# Side-chain swaps in a minibinder against a PadR family regulator

The target was a PadR family transcriptional regulator from Entomoplasmatales, possibly a single domain of the protein. Its binding site combined an aromatic-rich face of the C-terminal helix with nonpolar residues and lysines from the N-terminal half.

Target sequence: MIILDLLRKQDYYAYELNKILNKFISINESTAYAIFKKLVDKGFVSYYLAESNNGPVRKYYKITKIGLMQLEEYLKNWEEFINSVQKFINENK

Starting minibinder, 90 residues: SESEQVDVIVRKAGGDPYALARSLFNEAAILLDLSEPGDSARVRRKADRLASRVLAEYARRYGPGSRRYRVAEAVARAFLLYVDRILAAR

In silico complex, binder last:
């Protein structure tokens, strides 16, 4: 969800995205790679290769149309979840 | 590391049920994103373990009779119901 929300706003170079993700969740590079691979395999994210200013080709991730639809579903799920939390808290009062 | 994960979650949330809910929702997203559809039992067991450890840490910090613990129980219940709903839909 965090990854798709970031990619909704702009495309990211893989190292940049991994660094940002580590600020929110402490994960190693192999775990991050597995998440990215799953998102690509599911069609939520695509990638393309682009040259940097200094010559090395970089892999950039881009959210797909299907990925945007998945993000909408995730946000809907969050709203339902937080409503459940409020309901259960109110029941304990 | 699981102990560190739980400690960070509990310290960050404190008595704020929405901060706790956000942390647990993010953890659910990771568990679900890394799983295969056939892994539902394993994902559910991991979710149970996380919820149990979070509640144990709230009990340790604030006491099992505290308001903060009762609030954490409510959030943990919602978290497990959410995980169950998503697993059933897959």
């Amino acid at each position: 969800m965090i990854i798709l929300d970031l990619l909704r706003k702009q495309d990211y170079y893989a190292y940049e995205l991994n660094k940002i993700l580590n600020k929110f969740i402490s994960i190693n590079e192999s775990t991050a790679y597995a998440i990215f691979k799953k998102l690509v395999d599911k069609g939520f994210v695509s990638y393309y290769l682009a040259e940097s200013n200094n010559g090395p080709v970089r892999k950039y991730y881009k959210i797909t149309k299907i990925g945007l639809m998945q993000l909408e579903e995730y946000l809907k799920n969050w709203e339902e979840f937080i409503n459940s939390v409020q309901k259960f808290i109110n029941e304990n009062k | 590391s699981e102990s560190e994960q739980v400690d960070v979650i509990v310290r960050k949330a404190g008595g704020d049920p929405y901060a706790l809910a956000r942390s647990l929702f993010n953890e659910a997203a990771i568990l679900l994103d890394l799983s295969e559809p056939g892994d539902s039992a394993r994902v559910r067991r991991k979710a149970d373990r996380l919820a149990s450890r979070v509640l144990a840490e709230y009990a340790r910090r604030y006491g099992p009779g505290s308001r903060r613990y009762r609030v954490a129980e409510a959030v943990a219940r919602a978290f497990l119901l959410y995980v169950d709903r998503i697993l059933a839909a897959r």

All structures and changes in binding were computed, and none was measured in the laboratory.

In the starting model, binder helices 2 and 4 lay against target W78, F81, V85, F88 and I89. Binder E36, R77 and R85 formed salt bridges with target K38, E91 and E80, respectively. Each variant was made by swapping binder residues in the current lead, initially this starting design.

1. Following K12→E and N26→I, the complex showed impaired predicted binding. Binder K12 had made no stable contact, and N26 had only grazed target I2 and Y74. The variant could not be placed reliably, leaving the cause unclear.

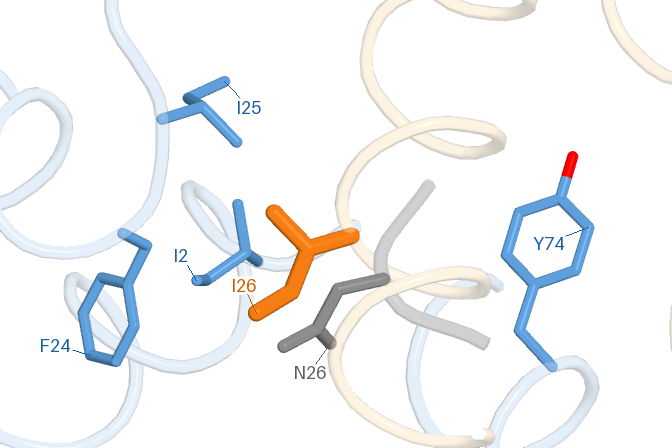
The N26→I swap, with the old side chain gray, the new one orange, and target I2, F24, I25 and Y74 blue. Throughout, dashed lines are the polar contacts of just the one model drawn; the discussion ignores those that don't recur across predictions.

2. Applied together, Y18→L and L34→M were predicted to be detrimental to binding. Binder Y18 had rested on target I82, and L34 on target A34 and I35. Both replacements were nonpolar, but no dependable model showed how they fitted.

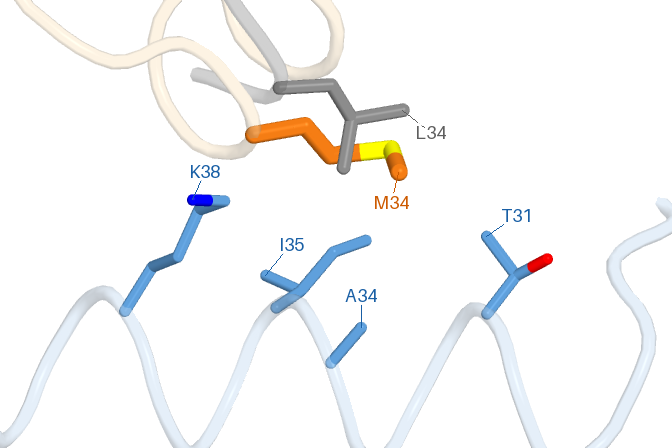
L34→M beside target T31, A34, I35 and K38.

3. What Y18→T and V75→L produced was weaker predicted binding. The swaps shortened the side chain facing target I82 and enlarged the one facing target V85. The resulting arrangement was too uncertain to implicate either.

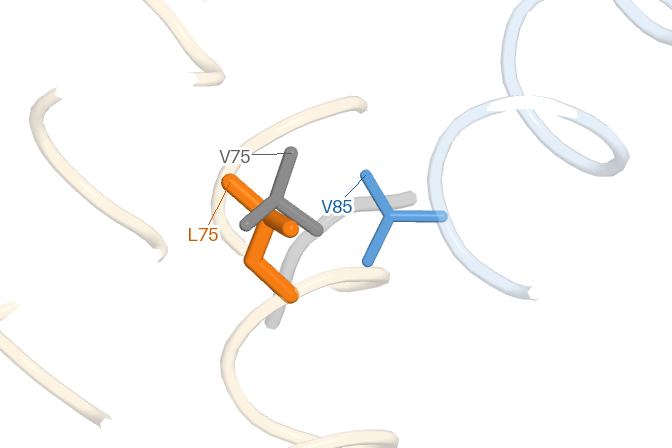
V75→L beside target V85.

4. The predicted effect of Y18→A, E36→D and Y82→F was reduced target engagement. The original residues had contacted target I82, K38 and the N77/F81 pair, respectively. Removing a ring or shortening a salt-bridging acid might have cost contact, but the new geometry was unresolved.

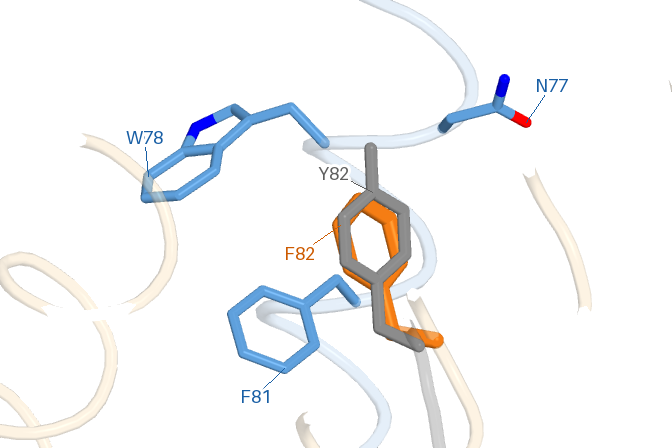
Y82→F beside target N77, W78 and F81.

5. With Y18→M, A74→H and V75→W, the binder was expected to bind less tightly. The small binder residues A74 and V75 had fitted against target V85, F88 and I89. Crowding by the new rings was plausible, although no trustworthy complex emerged to show it.

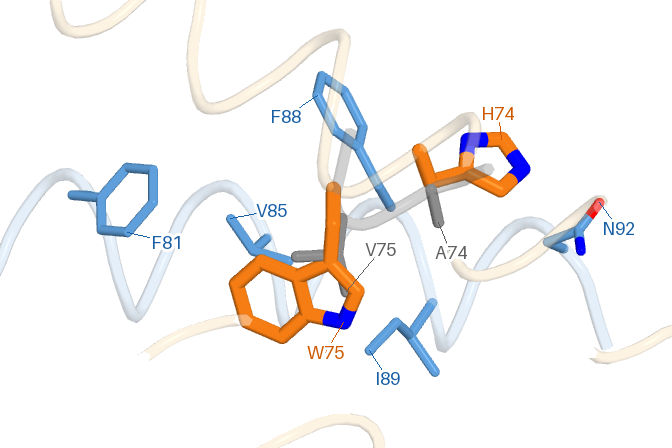
A74→H and V75→W beside target V85, F88 and I89.

6. The binder with A21→M and L34→I was a weaker predicted hit than the current lead. Binder A21 had sat against target F81 and V85, perhaps leaving little room for methionine. The variant's own contacts could not be established.

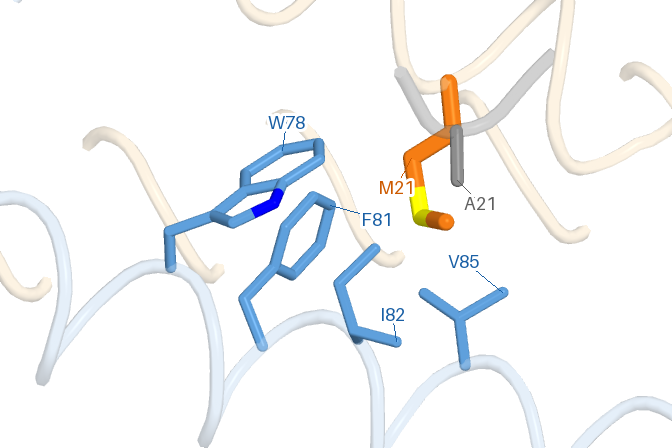
A21→M beside target W78, F81, I82 and V85.

7. Following N26→R and E36→G, modelled binding was impaired. Glycine removed the carboxylate that had paired with target K38, a possible cause, though the binder's placement was uncertain.

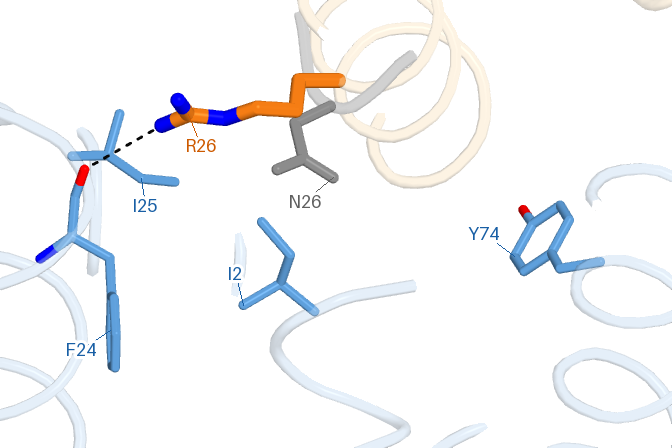
N26→R beside target I2, F24, I25 and Y74.

8. Applied to this binder, A21→V and L34→M were predicted to be detrimental. No reliable structure resulted. As in variant 6, a larger residue might have crowded target F81 and V85, but both variants also altered binder position 34.

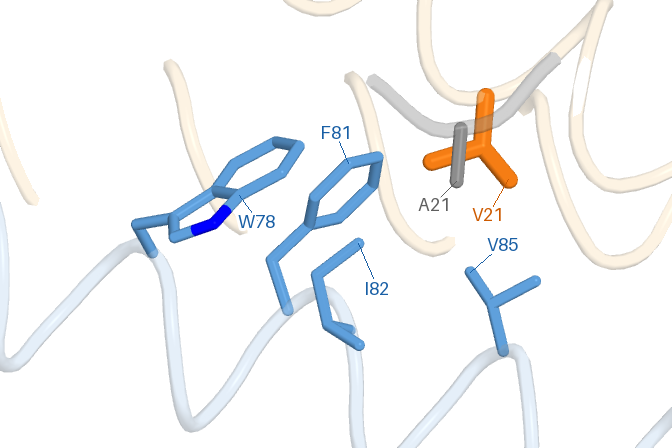
A21→V beside target W78, F81, I82 and V85.

9. What R77→N and Y82→F produced was essentially unaltered predicted binding, and the current lead stayed. Binder position 77 lost its packing on target F88 and its salt bridge to target E91. Binder F82 retained the tyrosine's contacts with target N77 and F81, suggesting that the ring sufficed for them. Gains elsewhere, including a backbone hydrogen bond from binder D33 to target K42, may have offset the losses.

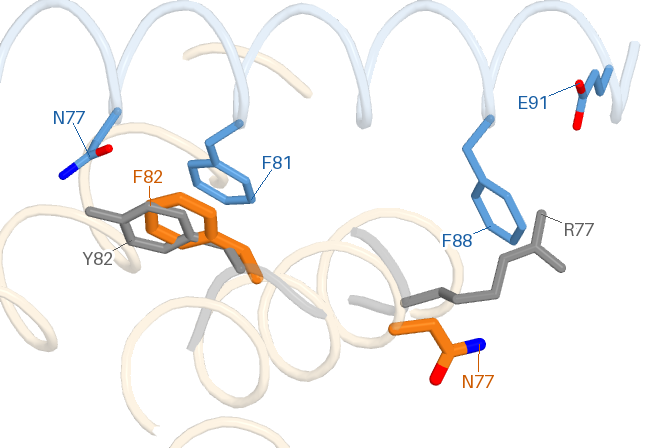
Y82→F and R77→N beside target N77, F81, F88 and E91.

10. The predicted effect of Y18→V and D33→L was improved engagement, and this variant became the current lead. Binder D33 had only brushed target M1 and K38, whereas leucine settled against target I35, K38, L39 and K42. Lysine stems are hydrocarbon, so this patch could suit a nonpolar residue despite its charges. Binder V18 scarcely reached target W78 and I82, making leucine the likelier contributor, although neither swap was tested alone.

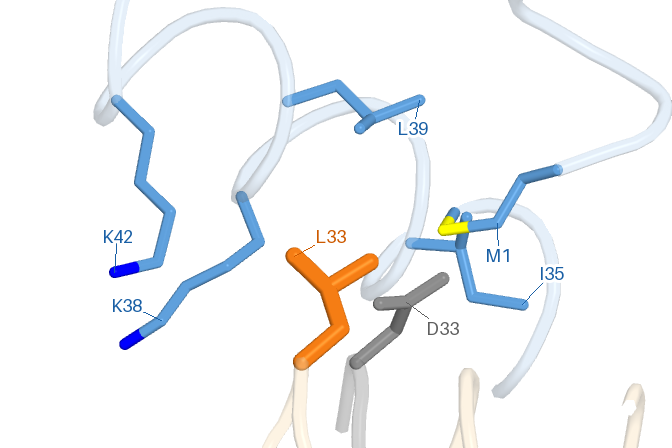
D33→L beside target I35, K38, L39 and K42.

11. With S35→Y and Y82→V, the binder was expected to bind far less tightly. Binder Y35 found no stable partner, while V82 kept target F81 but lost target N77. The salt bridge to target E91 also disappeared. Since phenylalanine had preserved both contacts in variant 9, binder position 82 appeared to favor a ring.

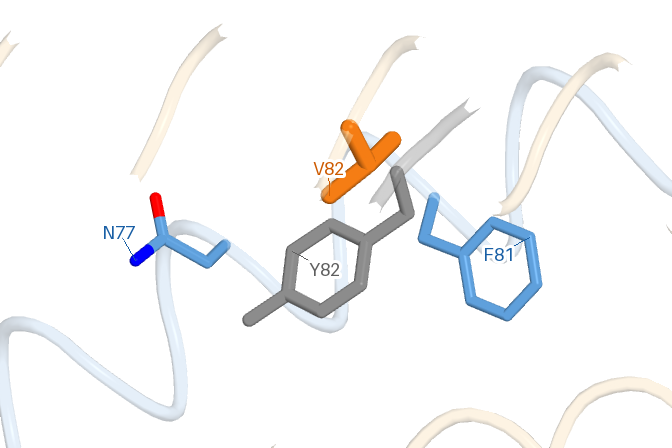
Y82→V beside target N77 and F81.

12. The binder with V8→F, V18→Y and A29→Q was a stronger predicted hit and became the current lead, keeping L33 and restoring Y18. Binder V8 had made no lasting contact, but phenylalanine reached target F24, I25 and S26, and binder K12 gained a hydrogen bond to the backbone of target K23. Binder Y18 again rested on target I82, while Q29 met target M1 as alanine had. Recruiting helix 1 plausibly helped, though the three swaps were not separated.

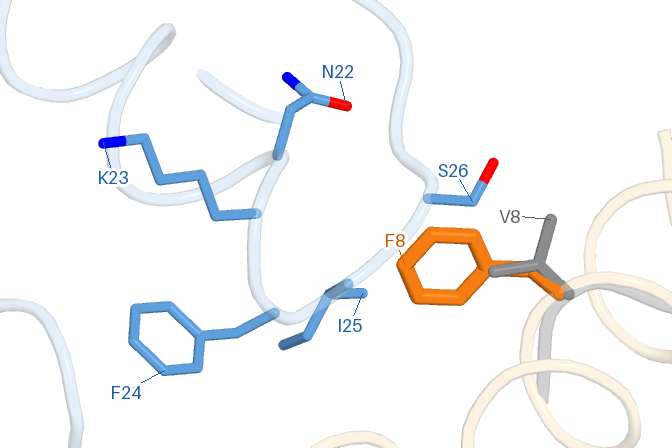
V8→F beside target K23, F24, I25 and S26.

13. Following Y18→R, N26→I and A74→G, predicted binding was severely impaired. Binder R18 kept target I82 and added a hydrogen bond to target Q86, while I26 preserved the asparagine's contacts. Glycine, however, gave up most of alanine's packing on target F88 and I89, and nearby binder R70 and R77 lost their partners. Removing a methyl group and loosening helix 4 offered a possible explanation.

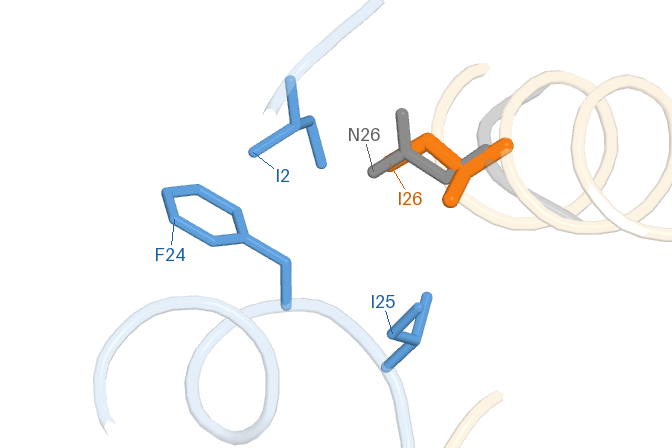
N26→I beside target I2, F24 and I25.

14. Applied together, R22→K, F25→V and L81→R were predicted to be strongly detrimental. Binder K22 still lay on target W78, but V25 no longer reached target N77, and R81 abandoned leucine's contact with target F88. Thinner nonpolar coverage of the target's C-terminal helix probably contributed.

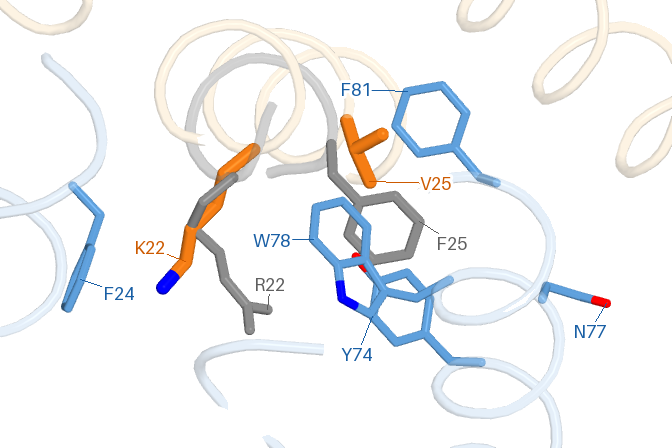
F25→V and R22→K beside target N77, W78 and F81.

15. What R22→V, N26→M and A74→I produced was much weaker predicted binding. Each replacement kept its predecessor's partners and added target F24 or N92. However, binder R70 lost its backbone hydrogen bond to target N92, and binder R77 left target F88 and E91. Isoleucine may have wedged helix 4 away, which, alongside variant 13, suggested that alanine was well sized for position 74.

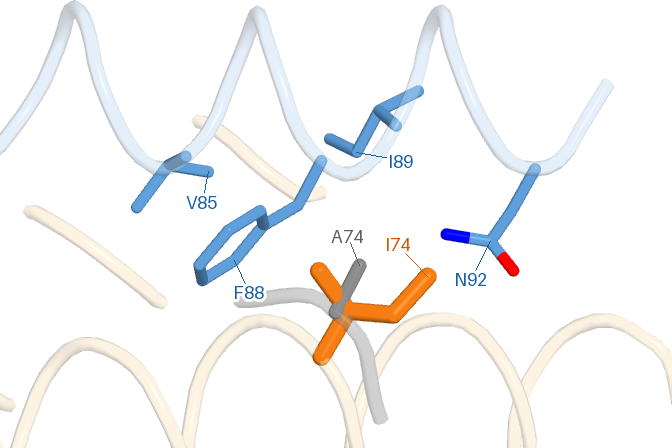
A74→I beside target V85, F88, I89 and N92.

16. The predicted effect of K12→E and L33→F was reduced engagement. Binder F33 kept leucine's partners, reached target F44 and made a backbone hydrogen bond to target K38. Binder E12, meanwhile, lost lysine's bond to the backbone of target K23, which a carboxylate cannot donate. That loss may have mattered, but K12→E also accompanied a decline in variant 1, before the bond existed, and was never isolated.

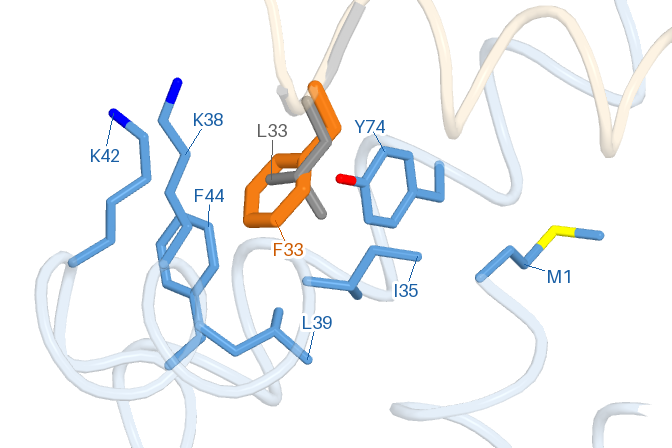
L33→F beside target I35, K38, L39, K42 and F44.

17. With R22→I, F25→I and N26→E, the binder was expected to bind much less tightly. Binder I22 added contact with target F24, and E26 hydrogen-bonded to the backbone of target I2. Yet binder position 25 lost target N77, while binder A21 and A74 lost target V85 and I89, respectively. These losses echoed variant 14, suggesting that a branched aliphatic residue replaced F25 poorly, although both variants also changed R22.

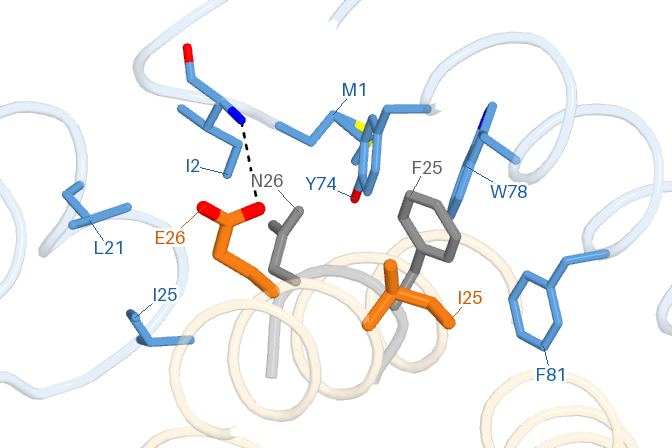
N26→E and F25→I beside target I2, L21, I25, W78 and F81.

18. The binder with S40→A and V71→D was a stronger predicted hit and became the current lead. Binder position 40 had no steady partner before or after, and D71 only skimmed target I89, against which valine had packed. Binder Y18 spread onto target V85 and I89. That shift, or alanine stabilizing helix 3, might have helped, but the swapped residues' own contacts did not explain the gain.

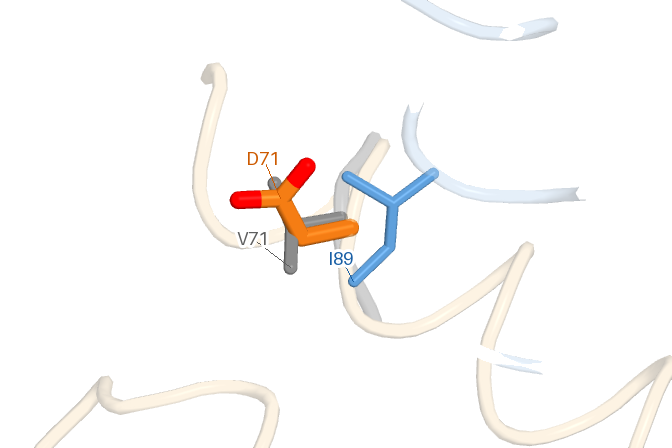
V71→D beside target I89.

19. Following F8→K, V75→M and A78→R, the complex showed greatly impaired predicted binding. Binder K8 retained target S26 but lost target F24 and I25. Binder R78 hydrogen-bonded to target S84 but lacked alanine's contact with target F81. Although binder M75 gained packing on target V85 and F88, placing charges at two largely nonpolar sites probably outweighed it.

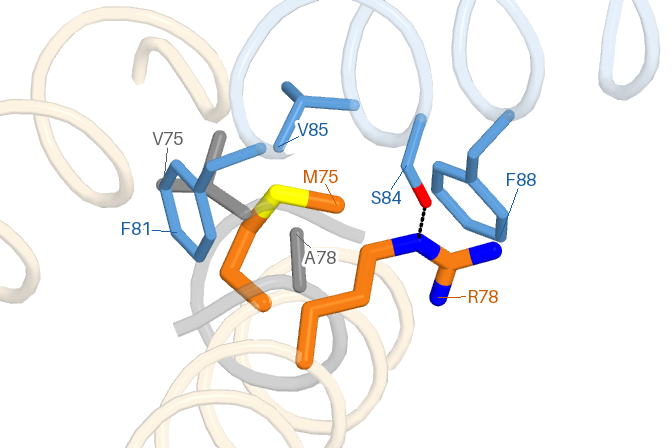
A78→R and V75→M beside target F81, S84, V85 and F88.

The best design overall was variant 18, which carried V8→F, A29→Q, D33→L, S40→A and V71→D. It ranked far above the start in predicted binding, and its interface was modelled with confidence.

Final sequence: SESEQVDFIVRKAGGDPYALARSLFNEAQILLLLSEPGDAARVRRKADRLASRVLAEYARRYGPGSRRYRDAEAVARAFLLYVDRILAAR

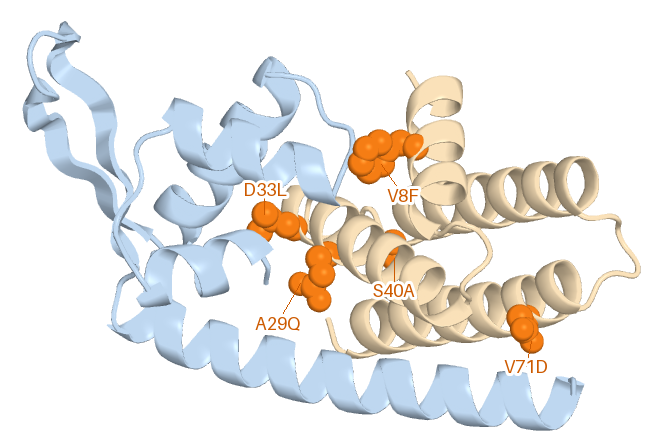
The final complex, with the target pale blue, the binder pale orange and side chains that differ from the start as orange spheres.

The predictions favored broad nonpolar coverage of this target, although every variant combined swaps, so individual preferences remained inferences. Against the target's C-terminal helix, they favored aromatic residues at binder positions 25 and 82, leucine at 81, and alanines at 21, 74 and 78. Binder Y18 added packing there, though one improved variant carried valine instead. Beyond this core, they favored phenylalanine at binder position 8 against target F24 and I25, and leucine at 33 against target I35 and L39.

Binder K12, E36, R70, R77 and R85 supplied polar contacts, although R77 was once replaced without net predicted cost. The predictions argued against resizing the close-packed alanines, replacing the rings at 25 or 82 with branched aliphatic residues, and placing charges at binder positions 8, 78 or 81. They also disfavored gaining local contacts at the expense of packing along the target's C-terminal helix.